# A nanobody against a Bacteriovoracales carrier domain

The target is a carrier domain-containing protein from Bacteriovoracales: MSSSLDIFKRIITDTEDIFIRIPITEIAGKEKLNDDLGIDSLGKVNLFYEISDELETGDDEDVAVSWSTVDDVLRYIDENKS

The starting binder is a 116-residue nanobody: QVQLVESGGGLVRTGGSLRLSCAASGSTSRILIWKWYRQAPGLQREWIATIFRKGGTNYASSVEGRFTGSRENEETVYLYLNNLEPEDTAVYYCEVILRGSAQRYWGQGTQVTVSS

This is the structural model for those sequences.
């Protein structure tokens, strides 16, 4: 029942290997993963696998190559959370 | 660092069953996801199953319904191979992906041979 944003924030909070440079409460969706949050290419791979484990998806990490904003990630979560 | 050892392969007749094991040692608390692959002679390595930390599974269509993956504990996963066909003949590998580093480790593989 959690929103995709709630799921995203929980994963970020619970994952010791993903760091962001703004307060998590300020994340709304339009933030750029790298430029705004500081999530680089390794961070995106980590984020992808944490989401994959949470939602039990079998997609390849190449899915995450196209992610540039938080909304891109939320769209993926929405498509897979049910 | 993680070391993986696959076991349980062998020679079976068409229609037979096997249970493969993947045993991990080393820094196993960092393991996030286990995967099973296979490689038949002259072919590229083929993904066949993923086993998630919480025990859920996902399968390639070529094996769904016949193969079942499971996680025994933090250090061991199984792959149950049922209704085996000659096309399933391959070396079977497990792979783990570590959280944080995203480092991948593979074992040396276990041979499965299915005779007609």
């Amino acid at each position: 029942m959690s929103s995709s944003l709630d799921i995203f924030k929980r994963i970020i909070t619970d994952t010791e290997d993903i760091f962001i440079r703004i307060p998590i409460t300020e994340i709304a969706g339009k933030e750029k993963l790298n430029d705004d949050l500081g999530i680089d290419s390794l961070g995106k791979v980590n984020l992808f696998y944490e989401i994959s484990d949470e939602l039990e998806t079998g997609d390849d990490e190449d899915v995450a190559v196209s992610w540039s904003t938080v909304d891109d990630v939320l769209r993926y979560i929405d498509e897979n959370k049910s | 660092q993680v070391q993986l050892v696959e076991s349980g392969g062998g020679l079976v007749r068409t229609g037979g069953s096997l249970r493969l094991s993947c045993a991990a040692s080393g820094s196993t608390s960092r393991i996030l996801i286990w995967k099973w692959y296979r490689q038949a002679p002259g072919l590229q390595r083929e993904w066949i199953a993923t086993i998630f930390r919480k025990g859920g599974t996902n399968y390639a269509s070529s094996v769904e319904g016949r193969f079942t993956g499971s996680r025994e504990n933090e250090e061991t996963v199984y792959l149950y191979l049922n209704n085996l066909e000659p096309e399933d003949t391959a070396v079977y590998y497990c792979e783990v992906i570590l959280r944080g580093s995203a480092q991948r480790y593979w074992g040396q593989g276990t041979q499965v041979t299915v005779s007609s």

The site is an acidic surface built from target helix residues L42, V45, N46, Y49, E50, S52, D53, E54 and E61, with D17 and E56 through D59 in loops. The binder meets it with all three CDRs. Numbering runs sequentially along each chain and follows no antibody scheme.

Every structure and outcome here comes from computation, and none from an assay. Each candidate is built from the best design so far, called the reference, and compared with it.

## Around the three CDR loops

Binder L32 in CDR1 rests on target Y49, E50 and D53, while R99 in CDR3 forms a salt bridge with target E50. What consequence does L32S/R99K have for predicted binding?

Result: Predicted binding becomes weaker, and the model finds no convincing placement for the binder. Serine offers less packing surface and lysine has a shorter reach, but either edit could be responsible.

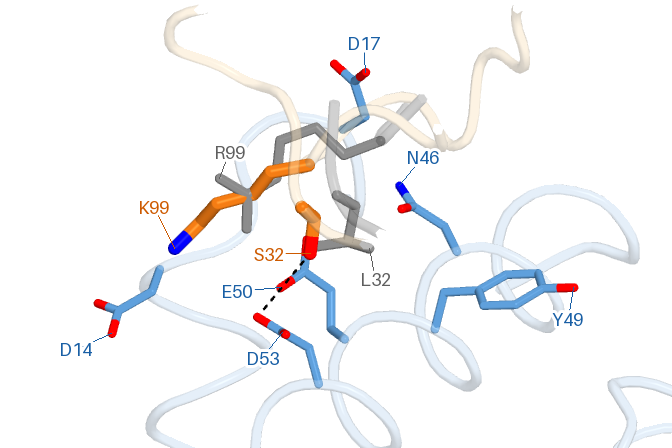
L32S/R99K near target Y49, E50 and D53, with old side chains gray, new ones orange and target residues blue. Throughout, dashed lines are the polar contacts of just the one model drawn; the text goes by what most predictions agree on, which may be fewer bonds.

Binder G56 in CDR2 only grazes target E56. Suppose we introduce G56S: what happens to modelled binding?

Result: Modelled binding stays about where it is, so the reference stands. The serine hydrogen-bonds to target E56, but binder N58 slips off target G58, perhaps cancelling the gain.

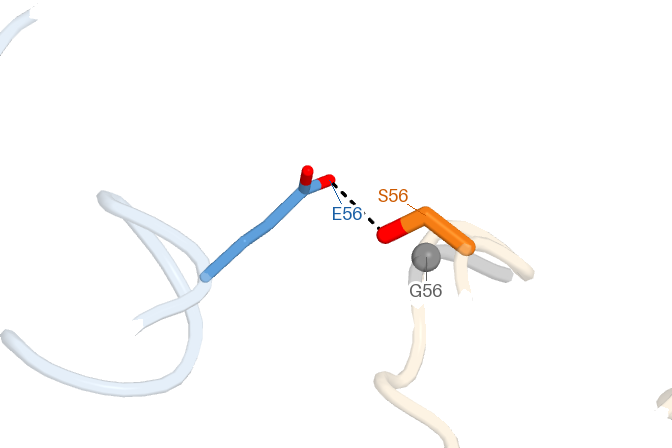
G56S beside target E56.

Binder F52 in CDR2 lies against target S52, D53, E56 and T57. Would F52D be expected to raise or lower binding?

Result: Lower it, most likely, and no reliable pose emerges. Aspartate removes the ring and brings a negative charge to an acidic patch, both plausible costs.

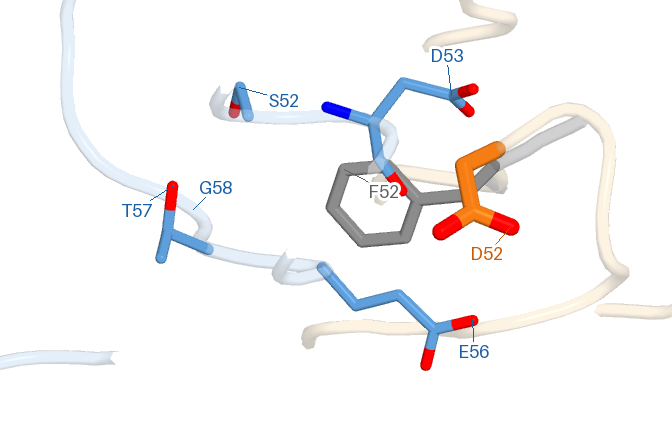
F52D laid onto the reference pose, near target S52, D53, E56 and T57.

In CDR3, binder S101 brushes target L42 and N46, and Q103 has no lasting contact. If we swap in S101T/Q103E, is the binder predicted to hold on any differently?

Result: Not really; the prediction is much as before, and neither edit is kept. T101 brushes the same residues and E103 stays unengaged, suggesting that both lie at the margin of the interface.

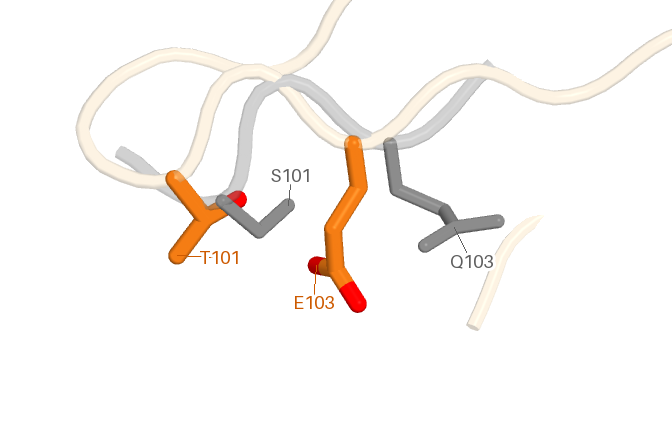
S101T/Q103E, with no target residue near enough to draw.

## CDR2 and the acidic patch

In CDR2, binder K54 pairs with target E54, and N58 leans on target G58. In which direction does K54R/N58R push computed binding?

Result: Nowhere much; computed binding and the reference stay put. R54 forms salt bridges with target D53 and E54, and R58 lies against target T57 and G58. Added contacts need not bring an advantage, possibly because long side chains lose freedom in making them.

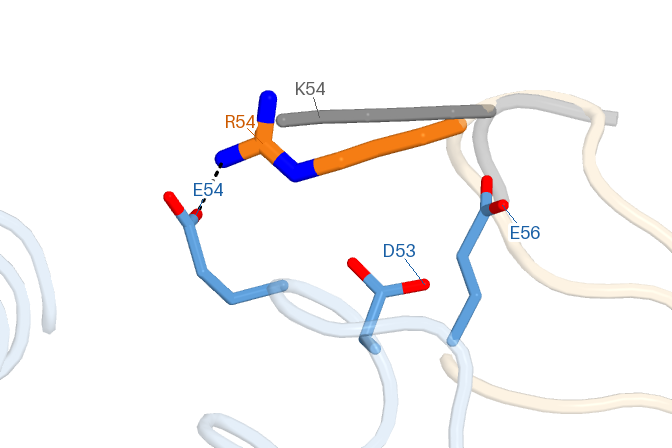
K54R with target D53, E54 and E56.

Back to binder F52, which covers target S52, D53, E56 and T57. Is the target predicted to be bound less tightly after F52H?

Result: No, the prediction is tighter binding, and F52H enters the reference. Histidine still packs against target D53 and E56 and adds a hydrogen bond to the T57 backbone, while binder N58 gains contact with T57. A ring that can also hydrogen-bond seems to suit this polar patch.

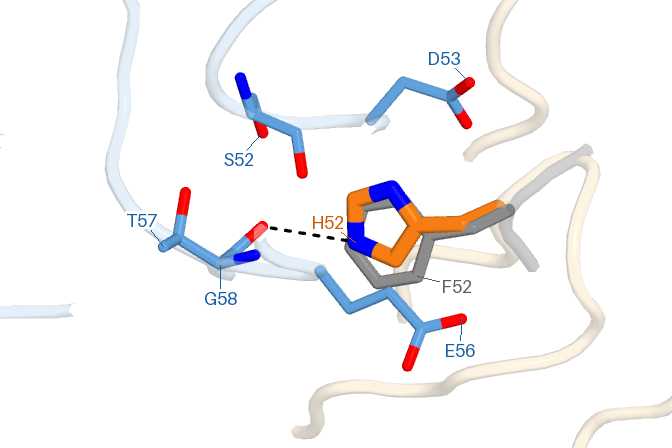
F52H among target S52, D53, E56, T57 and G58.

Binder H52 now sits on target D53 and E56 and bonds to the T57 backbone. What consequence does H52Q have for predicted binding?

Result: Predicted binding becomes far weaker, with no dependable pose. Glutamine can hydrogen-bond too, so polarity alone appears insufficient; the flat, rigid ring probably matters.

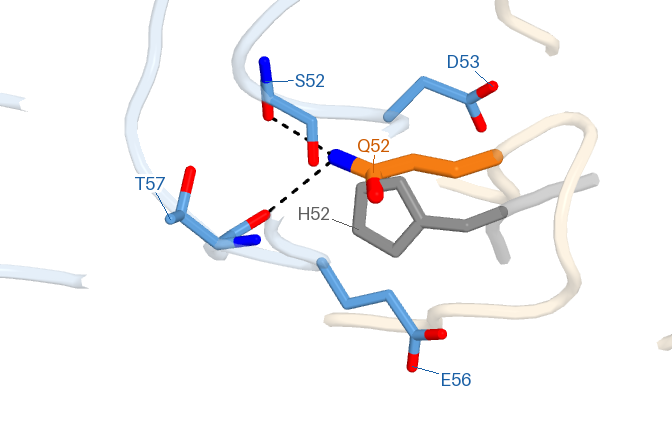
H52Q near target S52, D53, E56 and T57.

## CDR1 and CDR3 on the helical face

In this reference, binder L32 touches target Y49 and D53. Suppose we introduce L32H: what happens to modelled binding?

Result: Modelled binding hardly moves, and leucine stays. H32 packs against target Y49 and E50; elsewhere, binder K35 pairs with target D60 and binder H52 reaches target S52. Either side chain may be large enough to cover the tyrosine.

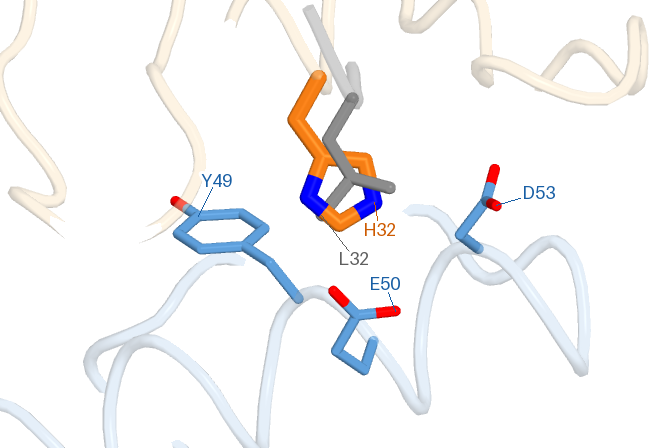
L32H with target Y49, E50 and D53.

Binder G100 in CDR3 hydrogen-bonds through its backbone to target N46. Would G100L be expected to raise or lower binding?

Result: Lower it, most likely, and the model cannot settle on a pose. A branched, greasy side chain may be poorly accommodated in these polar surroundings.

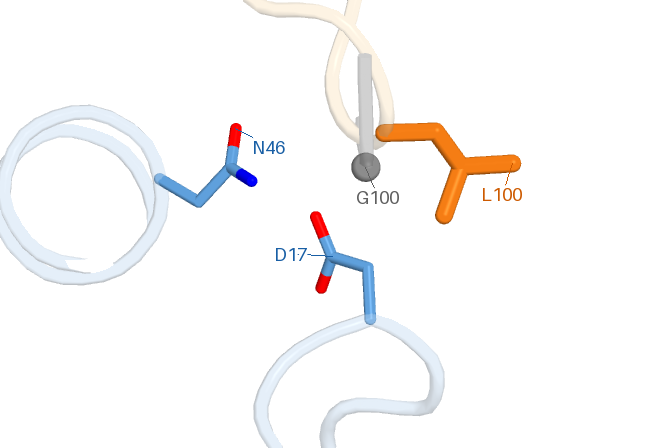
G100L near target D17 and N46.

## The CDR2 turn

Binder R53 begins with a salt bridge to target D53, but the current reference retains only its backbone hydrogen bond to that residue. If we swap in R53T, is the binder predicted to hold on any differently?

Result: Yes, it is predicted to hold on better, and R53T joins F52H in the reference. Threonine keeps the backbone bond and adds a side-chain hydrogen bond to target D53. Binder H52 now bonds to that aspartate too, and binder I33 packs against it. A short, well-placed hydroxyl apparently serves better than an unpaired positive charge.

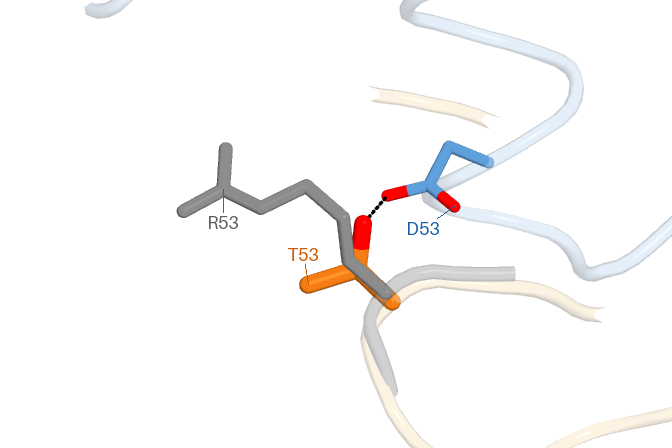
R53T beside target D53.

Binder G55 makes only glancing contact with target E56. In which direction does G55A push computed binding?

Result: Sharply downward in the computation, with no trustworthy pose. So light a contact does not explain this. Glycine allows backbone angles that other residues resist, and the turn may need them.

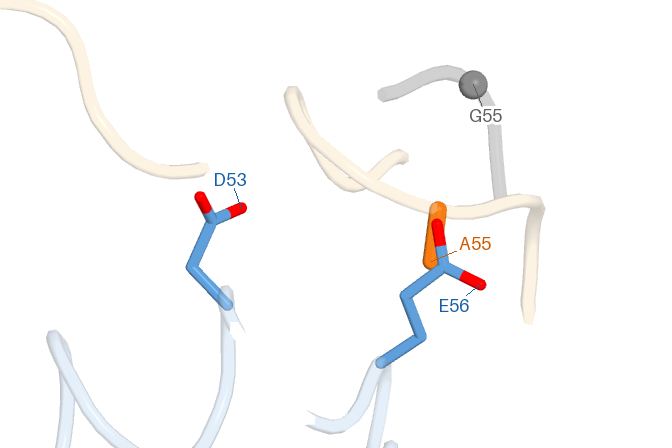
G55A laid onto the reference pose, near target D53 and E56.

Binder K54 still forms its salt bridge with target E54. Is the target predicted to be bound less tightly after K54N?

Result: Yes, less tightly in the prediction. Asparagine instead packs against and hydrogen-bonds to target E56. Binder I33 loses touch with target D53, and binder G56 loses a backbone bond to target E56. Since the earlier candidate carrying K54R holds level, positive charge here probably helps seat the loop.

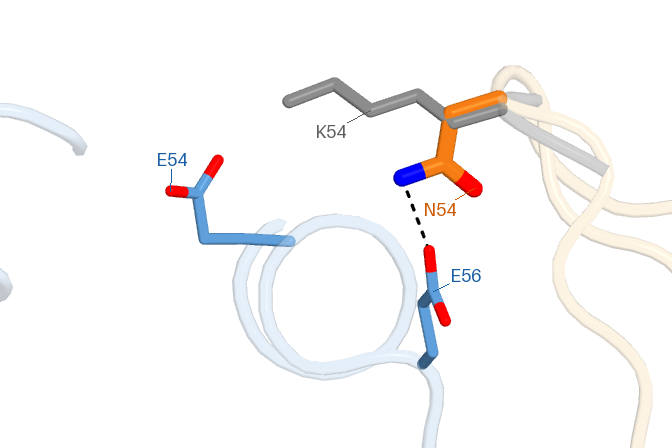
K54N with target E54 and E56.

In the reference, binder G56 makes that backbone hydrogen bond to target E56. What consequence does G56A have for predicted binding?

Result: Predicted binding becomes weaker. Alanine packs against target E56, but the hydrogen bond is gone. Serine may have been tolerated because it supplies its own bond, or because that earlier reference had none here to lose.

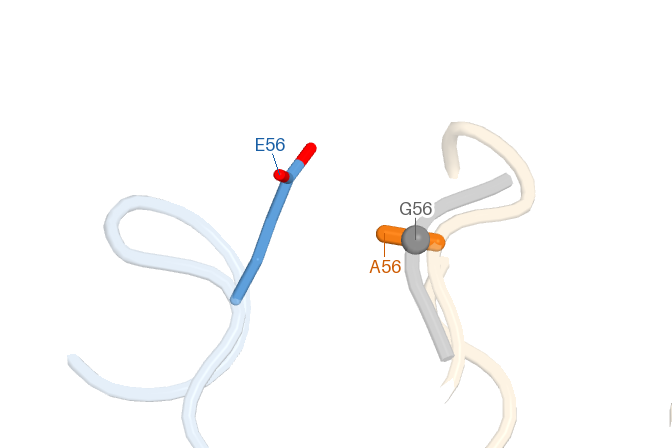
G56A beside target E56.

## Across the interface

Binder R30 in CDR1 forms salt bridges with target E16 and D17. Binder N58 bonds to the target E56 backbone and rests on T57 and G58. Suppose we introduce R30K/N58R: what happens to modelled binding?

Result: Modelled binding decreases. R58 preserves the asparagine's contacts, but K30 finds no stable partner. Binder K54 gains contacts with the target E54 backbone and E56, while binder A102 leaves target V45. The lost salt bridges are the likelier cause, although R30K is never tested alone.

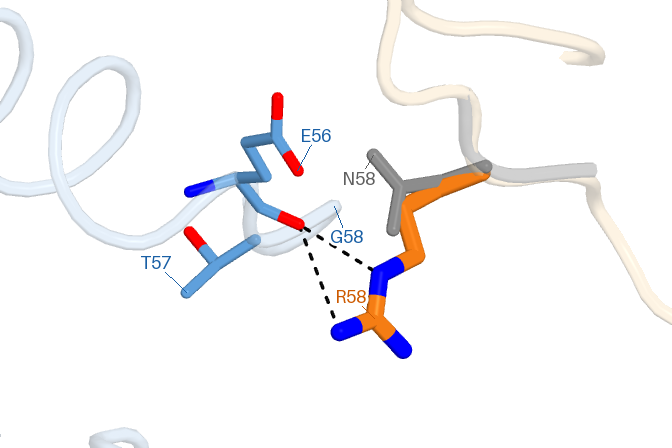
N58R with target E56, T57 and G58.

In CDR3, binder R99 pairs with target E50, and the G100 backbone bonds to target N46. Would R99K/G100R be expected to raise or lower binding?

Result: Lower it, most likely. K99 scarcely reaches target E50. R100 keeps the backbone bond and forms a salt bridge with target E16, and binder A102 gains a backbone bond to N46, but binder R30 loses target D17. Position 100 can evidently house a side chain, yet the new contacts seem not to repay the lost ones. Neither edit can be blamed alone.

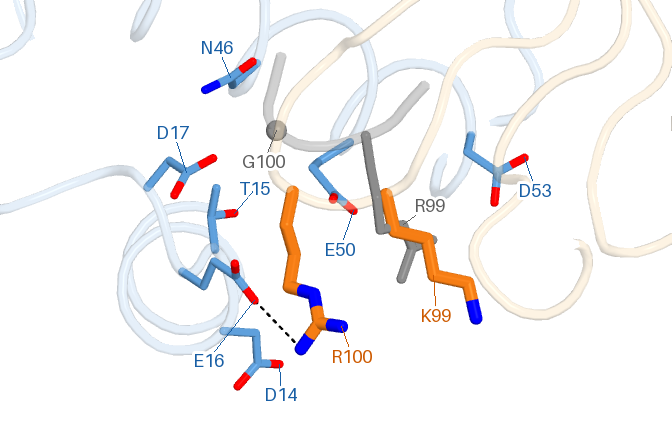
R99K/G100R near target E16, D17, N46 and E50.

Binder H52 hydrogen-bonds to target D53 and the T57 backbone while packing against D53 and E56. If we swap in H52F, is the binder predicted to hold on any differently?

Result: Yes, its predicted hold loosens. Phenylalanine covers target S52, D53, E56 and T57 but cannot make those hydrogen bonds, and binder A102 loses target V45. The reversal supports the inference that histidine's polar ring contributes, even with T53 in place.

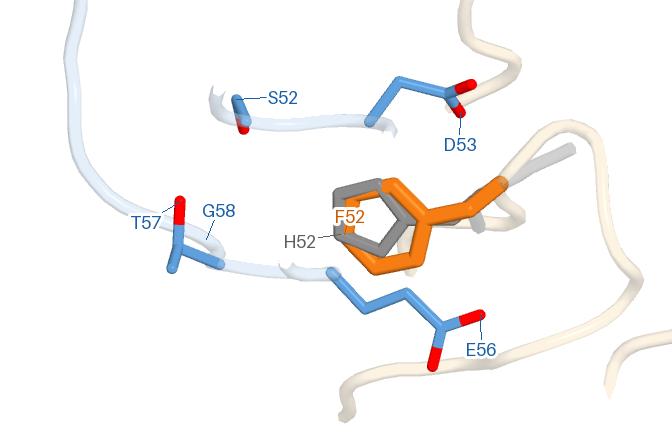
H52F among target S52, D53, E56, T57 and G58.

Binder I33 in CDR1 rests on target Y49 and D53. Binder R104 in CDR3 hydrogen-bonds to target Y49 and pairs with D60 and E61. In which direction does I33M/R104K push computed binding?

Result: Upward in the computation, and both edits enter the reference. M33 extends its packing to target S52. K104 keeps only the E61 salt bridge, and binder A102 loses target V45. Flexible methionine may fit the helix surface better, but the credit cannot be divided between the edits.

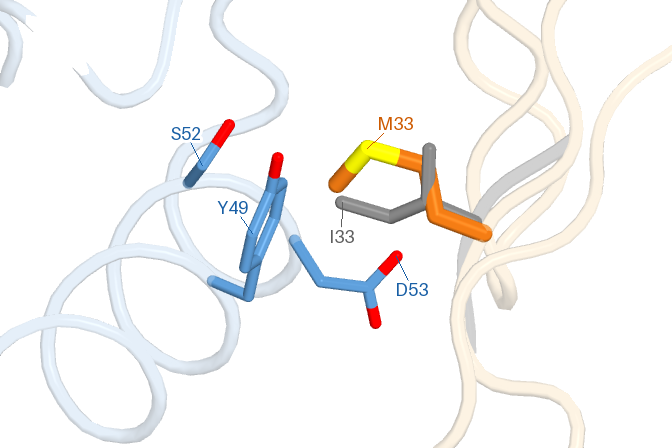
I33M against target Y49, S52 and D53.

Binder G55 still only skims target E56. Is the target predicted to be bound less tightly after G55K?

Result: Yes, the prediction is looser binding, so glycine stays. Lysine also just skims target E56, forming no salt bridge, while binder H52 gains packing against target T57. With both alanine and lysine faring worse, a backbone preference for glycine is a more plausible explanation than side-chain size.

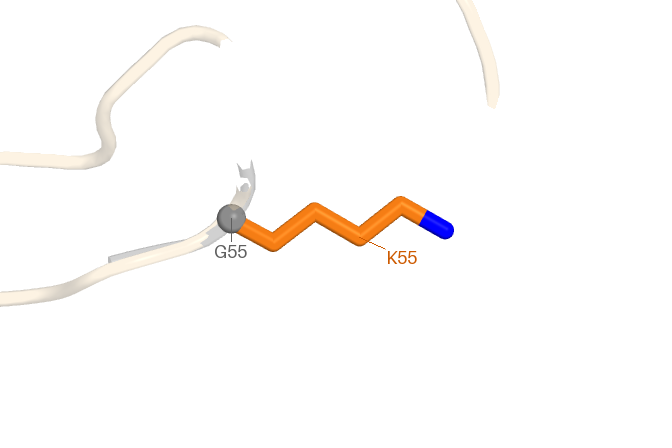
G55K, with no target residue near enough to draw.

## What the target wants from a binder

The best design carries I33M/F52H/R53T/R104K. It has a confidently modelled interface and is predicted to bind far better than the start.

Its sequence is: QVQLVESGGGLVRTGGSLRLSCAASGSTSRILMWKWYRQAPGLQREWIATIHTKGGTNYASSVEGRFTGSRENEETVYLYLNNLEPEDTAVYYCEVILRGSAQKYWGQGTQVTVSS

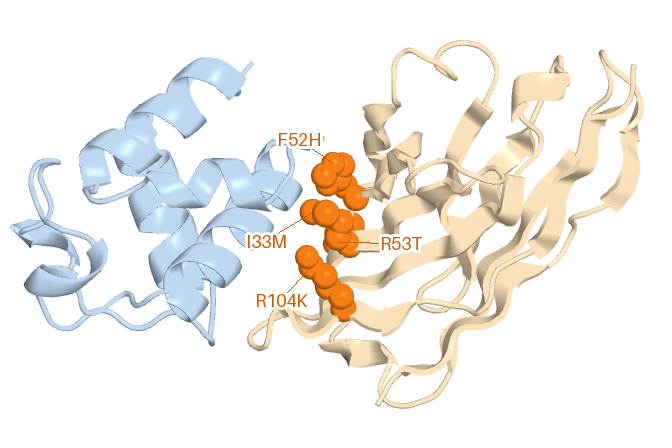
The whole final complex, with the target pale blue, the binder pale orange and side chains that differ from the start as orange spheres.

At the centre, the predictions favor covering target Y49 with substantial side chains: binder L32, M33 and I97, with histidine tolerated at 32. Around target D53 and the following loop, they favor a hydrogen-bonding ring at binder 52 and threonine at 53. Glycine is preferred at binder 55, and backbone bonds from binder G56 and G100 to target E56 and N46 appear worth preserving.

Around the rim, they favor positive charges that reach an acidic partner: binder R30 to target D17, K54 to E54, R99 to E50 and K104 to E61. Binder positions 58, 101 and 103 look more permissive.

The predictions argue against losing the ring at binder 52, the charge at 54 or the glycine at 55, and against alanine at 56 or leucine at 100. They also suggest caution with lysine in place of arginine at 30 or 99, though that evidence comes only from paired edits. On this acidic target, they favor well-placed charge over simply adding more.